# Reading an antibody interface, mutation by mutation

The target was a helix-turn-helix transcriptional regulator from a Candidatus Competibacteraceae bacterium, possibly just one domain of it: MSDDVGHAIVIRRAILKMTQADLARRVGVTRNYISMIETGERPLTDDLLQKISAALGCKPEELTKWQQVA

The starting binder was an antibody Fv: VH: QVQLVQSGAEVKKPGASVKVSCKASGYNFTDGYMVWVRQAPGQGLEWMGDLLVFFDDAFYSENFKGRVTMTRDTSTSTVYMELSSLRSEDTAVYYCARLDPVIGALSHWGQGTLVTVSS VL: DIQMTQSPSSLSASVGDRVTITCQASQDIENELSWYQQKPGKAPKLLIYYASNLADGVPSRFSGSGSGQDYTLTISSLQPEDFATYYCLQSYDKPYTFGQGTKLEIK

Backbone model:
């Protein structure tokens, strides 16, 4: 479940040509924190999900419901 | 003028707990991380963990095996580190330090708090 | 865990000398390394961040270099106030780890 969100983040960052460091800066966290979110080593809280989705220019459900997107 | 002011020295017996405070001023308290680093007498620096302040999200070193807890009180701009089940090898100076995620480094340090654990 | 090996453990030098201190990481840390100075009884002070950037208020005689696994702190002309212990810190992956320190002493 958290692994699916992590993959969604990786894919959206790649589309925007954003590095982990770029996303981290916009969210106000370290690069390694983003890395842990993406690999599923760190759970994604609701507040952080909102910040990440905003930085990626998408809605939170576009990250949490990745596998449901056709 | 970023300033981190820590609580005073503590003397504890083995098995007790200690809670050290770190009051921040001169910057937006919820920006970035508060890090805790300790230094035993005559030894090097040891990273204990950090707290991502805005999200109240802590990450702890495994070396402490669940004995450490980091919390914050945004109304007083204060971070706390609590270390339980104290042992004599926990005798050290404990520092809080601000990590600015933009530079990825410990830009400002508290003055340190000596915790002495004696049997 | 990423291990940081700092060399030398201690160093004797004279005022005016050029001094180098090295840190080697057990893996590539992509320049996420910082250098700190600590004098007895005092908190550490940030000197260099992201391998090579001079922190605010730090004299220009301090410089950092390196990449990958190998990093160097250089003091170009040693001053009396530079006698201290120096530490590197990797902030690439948690747990963050310090080098064991280099004590720089007056000769």

All structures and binding effects described here were predicted by a model, not observed in experiments. Numbering is sequential along each chain rather than by an antibody scheme, and binder residues are marked VH or VL.

The site included target R31, N32, Y33, M36, D47, L48 and K51 in helices, and target G28, V29, T30 and R42 in loops. VH covered most of this surface, while VL met target R31 and N32. Each variant was built on, and compared with, the best design so far: the incumbent.

## 1. VH D57N + VH F59Y + VL D93Q

In CDR-H2, VH D57 hydrogen-bonded to target Y33 and formed a salt bridge with target R42, while VH F59 lay against target M36 and R42. In CDR-L3, VL D93 paired with target R31. The variant came out behind in the prediction and could not be placed reliably. Neutralizing acids that faced arginines was a possible cause, though no mutation was isolated.

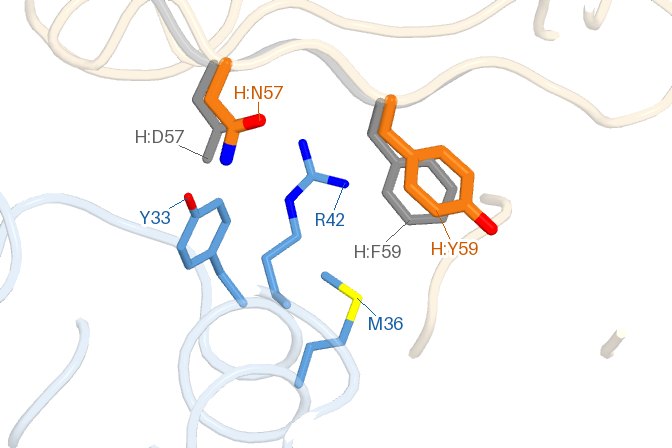
VH D57N + VH F59Y overlaid on the earlier pose near target Y33, M36 and R42, with old side chains gray, new ones orange and target residues blue. Throughout, dashed lines are the polar contacts of just the one model drawn; the text goes by what most predictions agree on, which may be fewer bonds.

## 2. VH F54E

VH F54, in CDR-H2, rested against target K51. The modelled interface improved, and this variant became the incumbent. The glutamate formed a salt bridge with that lysine, suggesting that matching its charge was worth more than covering its hydrocarbon stem.

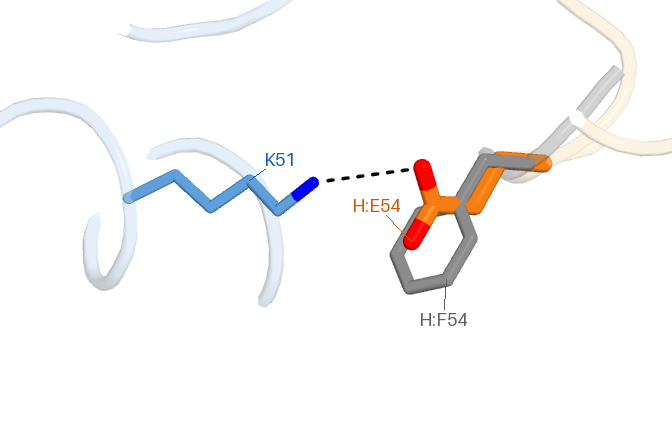
VH F54E beside target K51.

## 3. VH Y33K

VH Y33, in CDR-H1, packed against target V29 and T30 and hydrogen-bonded to the threonine's backbone and side chain. The modelled interaction got much weaker, with no dependable pose. A flexible, charged lysine probably could not replace a rigid ring that both covered the loop and positioned a hydroxyl.

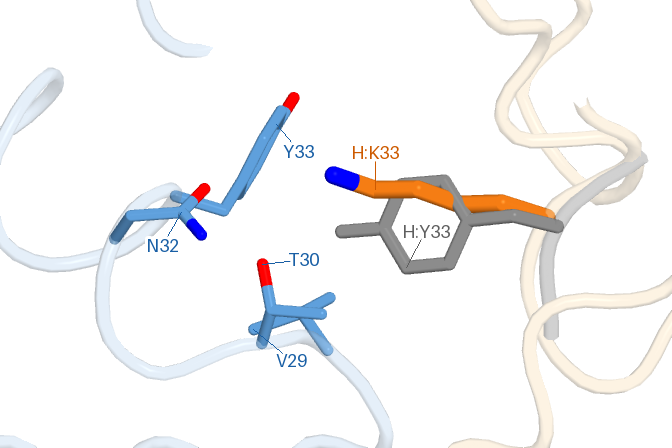
VH Y33K overlaid on the earlier pose, with target V29, T30, N32 and Y33.

## 4. VL E32N + VL K94R

VL E32, in CDR-L1, made a salt bridge with target R31, whereas VL K94, in CDR-L3, only grazed target N32 and M36. The pair was expected to hurt badly. Its geometry was uncertain, but asparagine would have removed the charge pairing, and arginine may have fitted poorly.

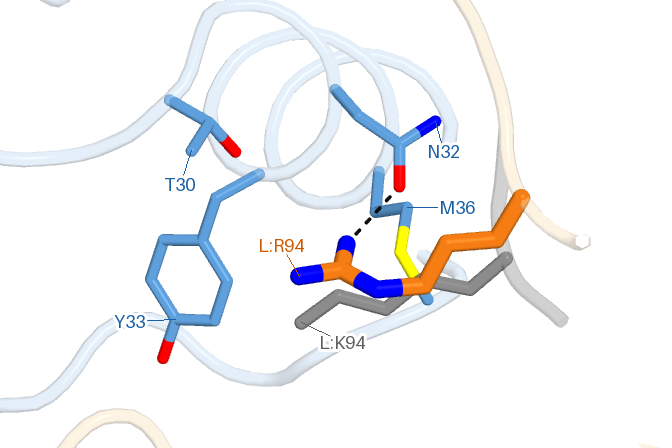
VL K94R near target T30, N32, Y33 and M36.

## 5. VH E54W + VH V102Y

VH E54 paired with target K51, while VH V102, in CDR-H3, had no consistent partner. The modelled interface deteriorated sharply, and no clear binding arrangement emerged. Losing the salt bridge was a plausible cost, as was the bulk of either new ring.

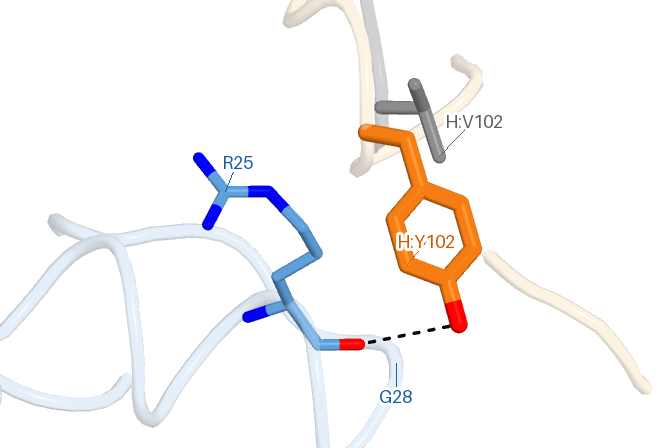
VH V102Y near target R25 and G28.

## 6. VL Y92Q

VL Y92, in CDR-L3, lay against target R31 and hydrogen-bonded to it through the binder's backbone. This variant fell far behind in the prediction, leaving its placement unresolved. Glutamine has the same backbone groups, so the likelier loss was the tyrosine side chain's packing or its support of the loop.

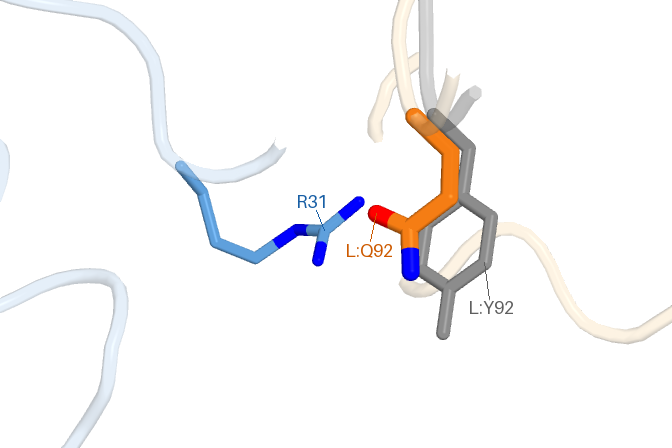
VL Y92Q overlaid on the earlier pose beside target R31.

## 7. VH V102D + VL K94W

VH V102 lacked a steady contact, and VL K94 brushed target N32 and M36. The modelled interaction got stronger, and both mutations were carried forward.

VL W94 packed against target M36 and bonded through its backbone to target N32, while VH D102 only just reached target R25. Nearby, target R42 gained a salt bridge with VH D50 and switched its backbone hydrogen-bond partner from VH A58 to VH D57. VH D57 stopped packing against target Y33, and VH Y33 lost its bond to the target T30 side chain. An aromatic ring suits methionine and may have helped, but its share of the gain was not separable.

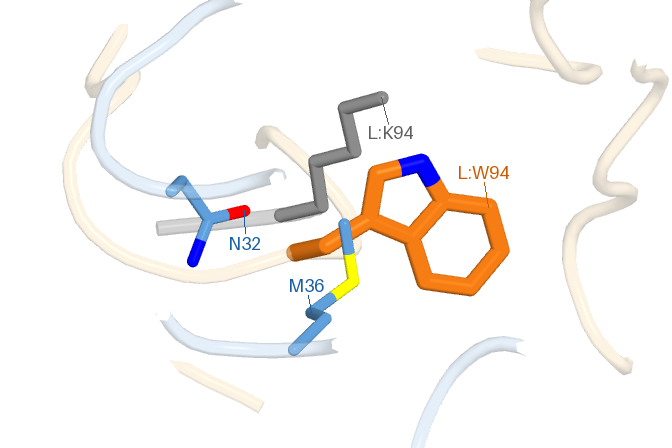
VL K94W with target N32 and M36.

## 8. VH L52S + VH F59Y + VL Y92H

VH L52, in CDR-H2, nestled among target V29, Y33 and L48, and VH F59 touched target R42. VL Y92 covered target R31 and bonded through its backbone to target R31 and N32. Together the mutations were expected to hurt greatly. No trustworthy pose resulted, but a small, polar serine would plausibly leave the hydrophobic patch uncovered, and histidine might not replace tyrosine.

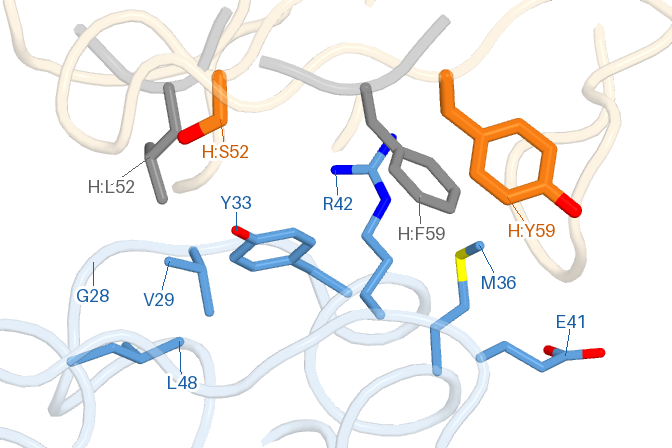
VH L52S + VH F59Y near target V29, Y33, M36, R42 and L48.

## 9. VH D57E + VH I103Y + VL W94Y

VH D57 bonded to target Y33 and R42, VH I103 in CDR-H3 had no lasting contact, and VL W94 engaged target N32 and M36. The variant came out ahead in the prediction and replaced the incumbent.

VH E57 kept the hydrogen bond to target Y33 and added packing there. VL Y94 still covered target M36 but lacked the bond to target N32, and VH Y103 found no steady partner. Target R42 lost its contacts with VH positions 50, 57 and 59, and VL Y96 no longer packed against target N32. These changes did not readily explain the gain.

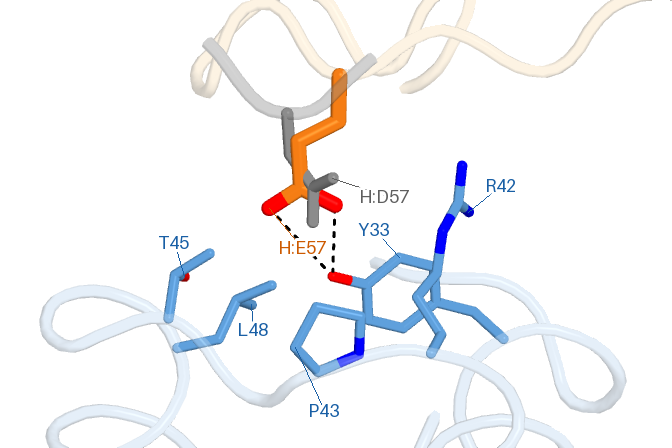
VH D57E with target Y33, R42, P43, T45 and L48.

## 10. VL D93T

VL D93, originally paired with target R31, by now only skimmed target N32. The mutation was expected to help and was kept. Threonine touched that asparagine just as lightly, and VL Y96 lost its hydrogen bond to it, so the contacts offered no clear reason.

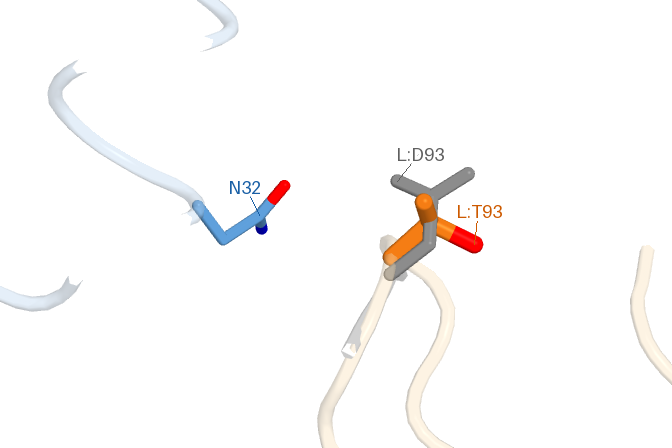
VL D93T beside target N32.

## 11. VH A58P + VL Y92F + VL Y96G

VH A58 grazed target R42, VL Y92 held target R31, and VL Y96 lightly touched target T30 and N32. The modelled interface deteriorated severely, without a credible pose. Proline restricts a backbone and glycine loosens it, so loop shape may have suffered. Any cost of losing the VL Y92 hydroxyl remained unknown.

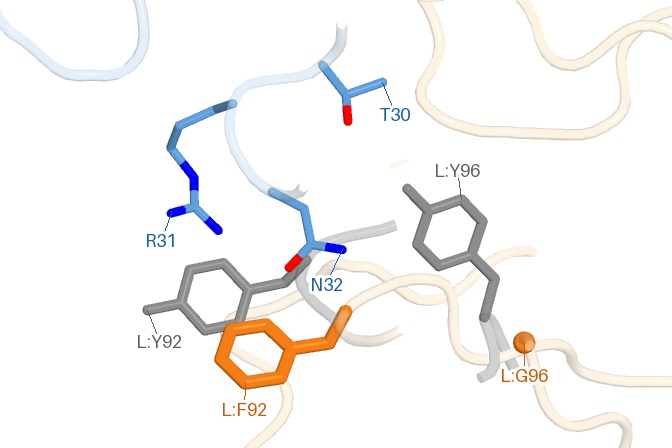
VL Y92F + VL Y96G near target T30, R31 and N32.

## 12. VH Y33S + VH E54Q

VH Y33 covered target V29 and T30, again with its original hydrogen bonds, and VH E54 paired with target K51. The prediction put this variant far behind.

Serine scarcely reached target T30, and glutamine lay against target K51 without a salt bridge. VH P101 in CDR-H3 slipped off target V29 and T30, and VH E57 lost a bond to target T45. New contacts, including a backbone bond between VH G32 and target G28, apparently did not compensate.

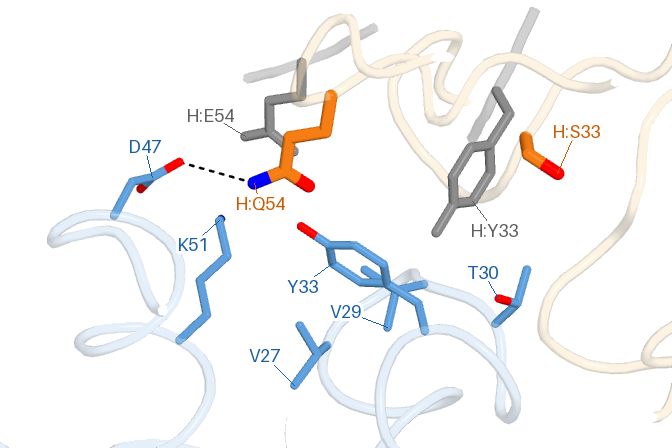
VH Y33S + VH E54Q with target V29, T30, Y33, D47 and K51.

## 13. VH E57Y + VH F59V

In the incumbent, VH E57 hydrogen-bonded to target Y33 and T45 and now paired with target R42, while VH F59 covered target M36. The modelled interaction became far weaker. With no settled pose, the likely costs were the lost carboxylate and valine's shorter reach.

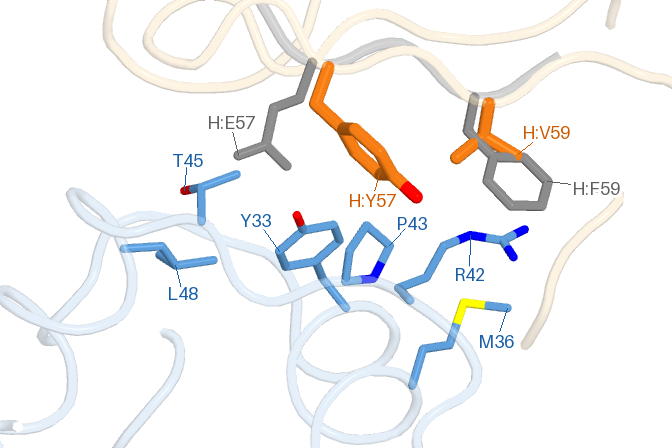
VH E57Y + VH F59V near target Y33, M36, R42 and T45.

## 14. VH E57S + VL Y92T

VH E57 linked target Y33, R42 and T45, and VL Y92 rested on target R31. These mutations were expected to hurt substantially, and the placement was uncertain. Short hydroxyl side chains probably supplied neither the glutamate's reach and charge nor the tyrosine's broad surface.

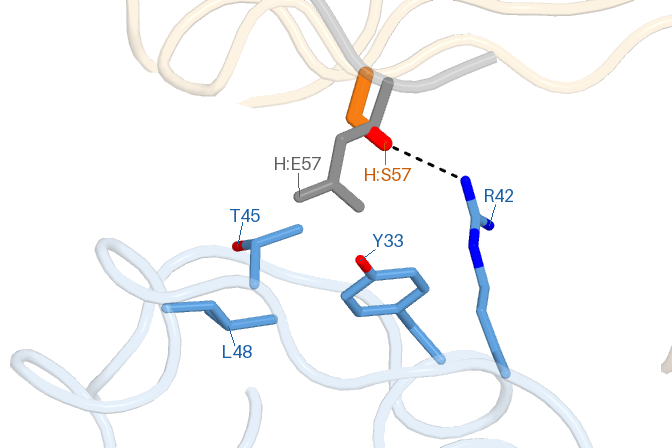
VH E57S near target Y33, R42, T45 and L48.

## 15. VH Y33R + VH F59M + VL Y92I

VH Y33 met target V29 and T30, VH F59 met target M36, and VL Y92 met target R31. The modelled interface deteriorated greatly, and new contacts could not be assigned. Each mutation removed an aromatic ring, suggesting that bulk alone was not enough.

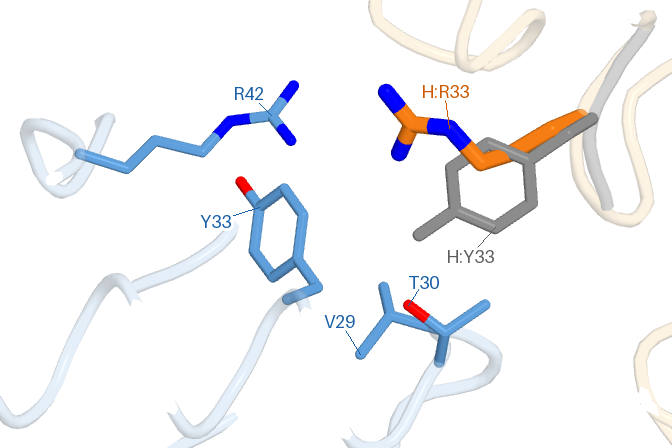
VH Y33R overlaid on the earlier pose, with target V29, T30, Y33 and R42.

## 16. VH Y33V + VH E54W

VH Y33 gripped the loop at target V29 and T30, and VH E54 balanced the charge of target K51. The variant came out far behind in the prediction, with no reliable pose. Neither replacement could reproduce the original polar contacts, which probably contributed.

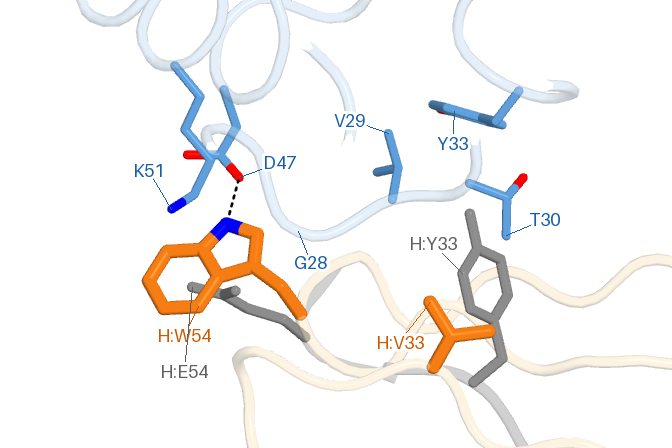
VH Y33V + VH E54W near target V29, T30, D47 and K51.

## The resulting design

The best design was variant 10, which came out far ahead of the start in the prediction. It carried VH F54E + VH D57E + VH V102D + VH I103Y + VL D93T + VL K94Y.

Its sequence was: VH: QVQLVQSGAEVKKPGASVKVSCKASGYNFTDGYMVWVRQAPGQGLEWMGDLLVEFDEAFYSENFKGRVTMTRDTSTSTVYMELSSLRSEDTAVYYCARLDPDYGALSHWGQGTLVTVSS VL: DIQMTQSPSSLSASVGDRVTITCQASQDIENELSWYQQKPGKAPKLLIYYASNLADGVPSRFSGSGSGQDYTLTISSLQPEDFATYYCLQSYTYPYTFGQGTKLEIK

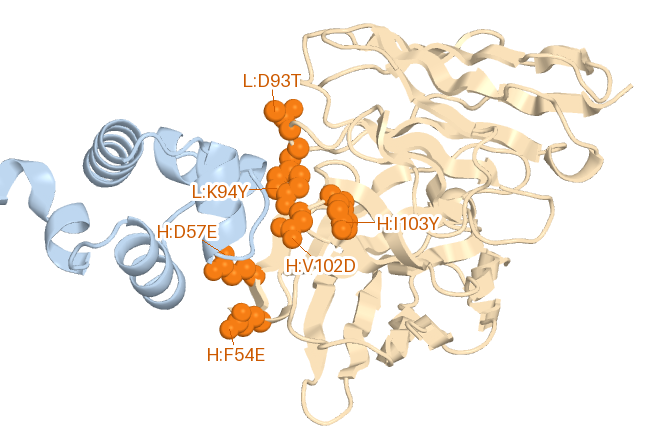
The final complex, with the target pale blue, the binder pale orange and side chains that differ from the start as orange spheres.

## What this target wants from a binder

The predictions favored tyrosine at VH 33, against target V29 and T30, and at VL 92, against target R31. They also favored glutamate at VH 54, opposite target K51. Single mutations supported each choice, as well as the unexplained preference for threonine over aspartate at VL 93.

Less directly, combined mutations and modelled contacts pointed to acids at VH 57 and VL 32, facing target R42 and R31 respectively. They also suggested aromatic rings at VH 59 and VL 94 around target M36, and nonpolar packing from VH L52, VH F55 and VH P101 around target V29 and L48, although VH F55 and VH P101 were never varied.

The predictions argued most clearly against replacing VH Y33 or VL Y92. More tentatively, they disfavored neutralizing the acids that faced target R31, R42 and K51, shrinking the hydrophobic contacts, or introducing proline and glycine into the contacting loops.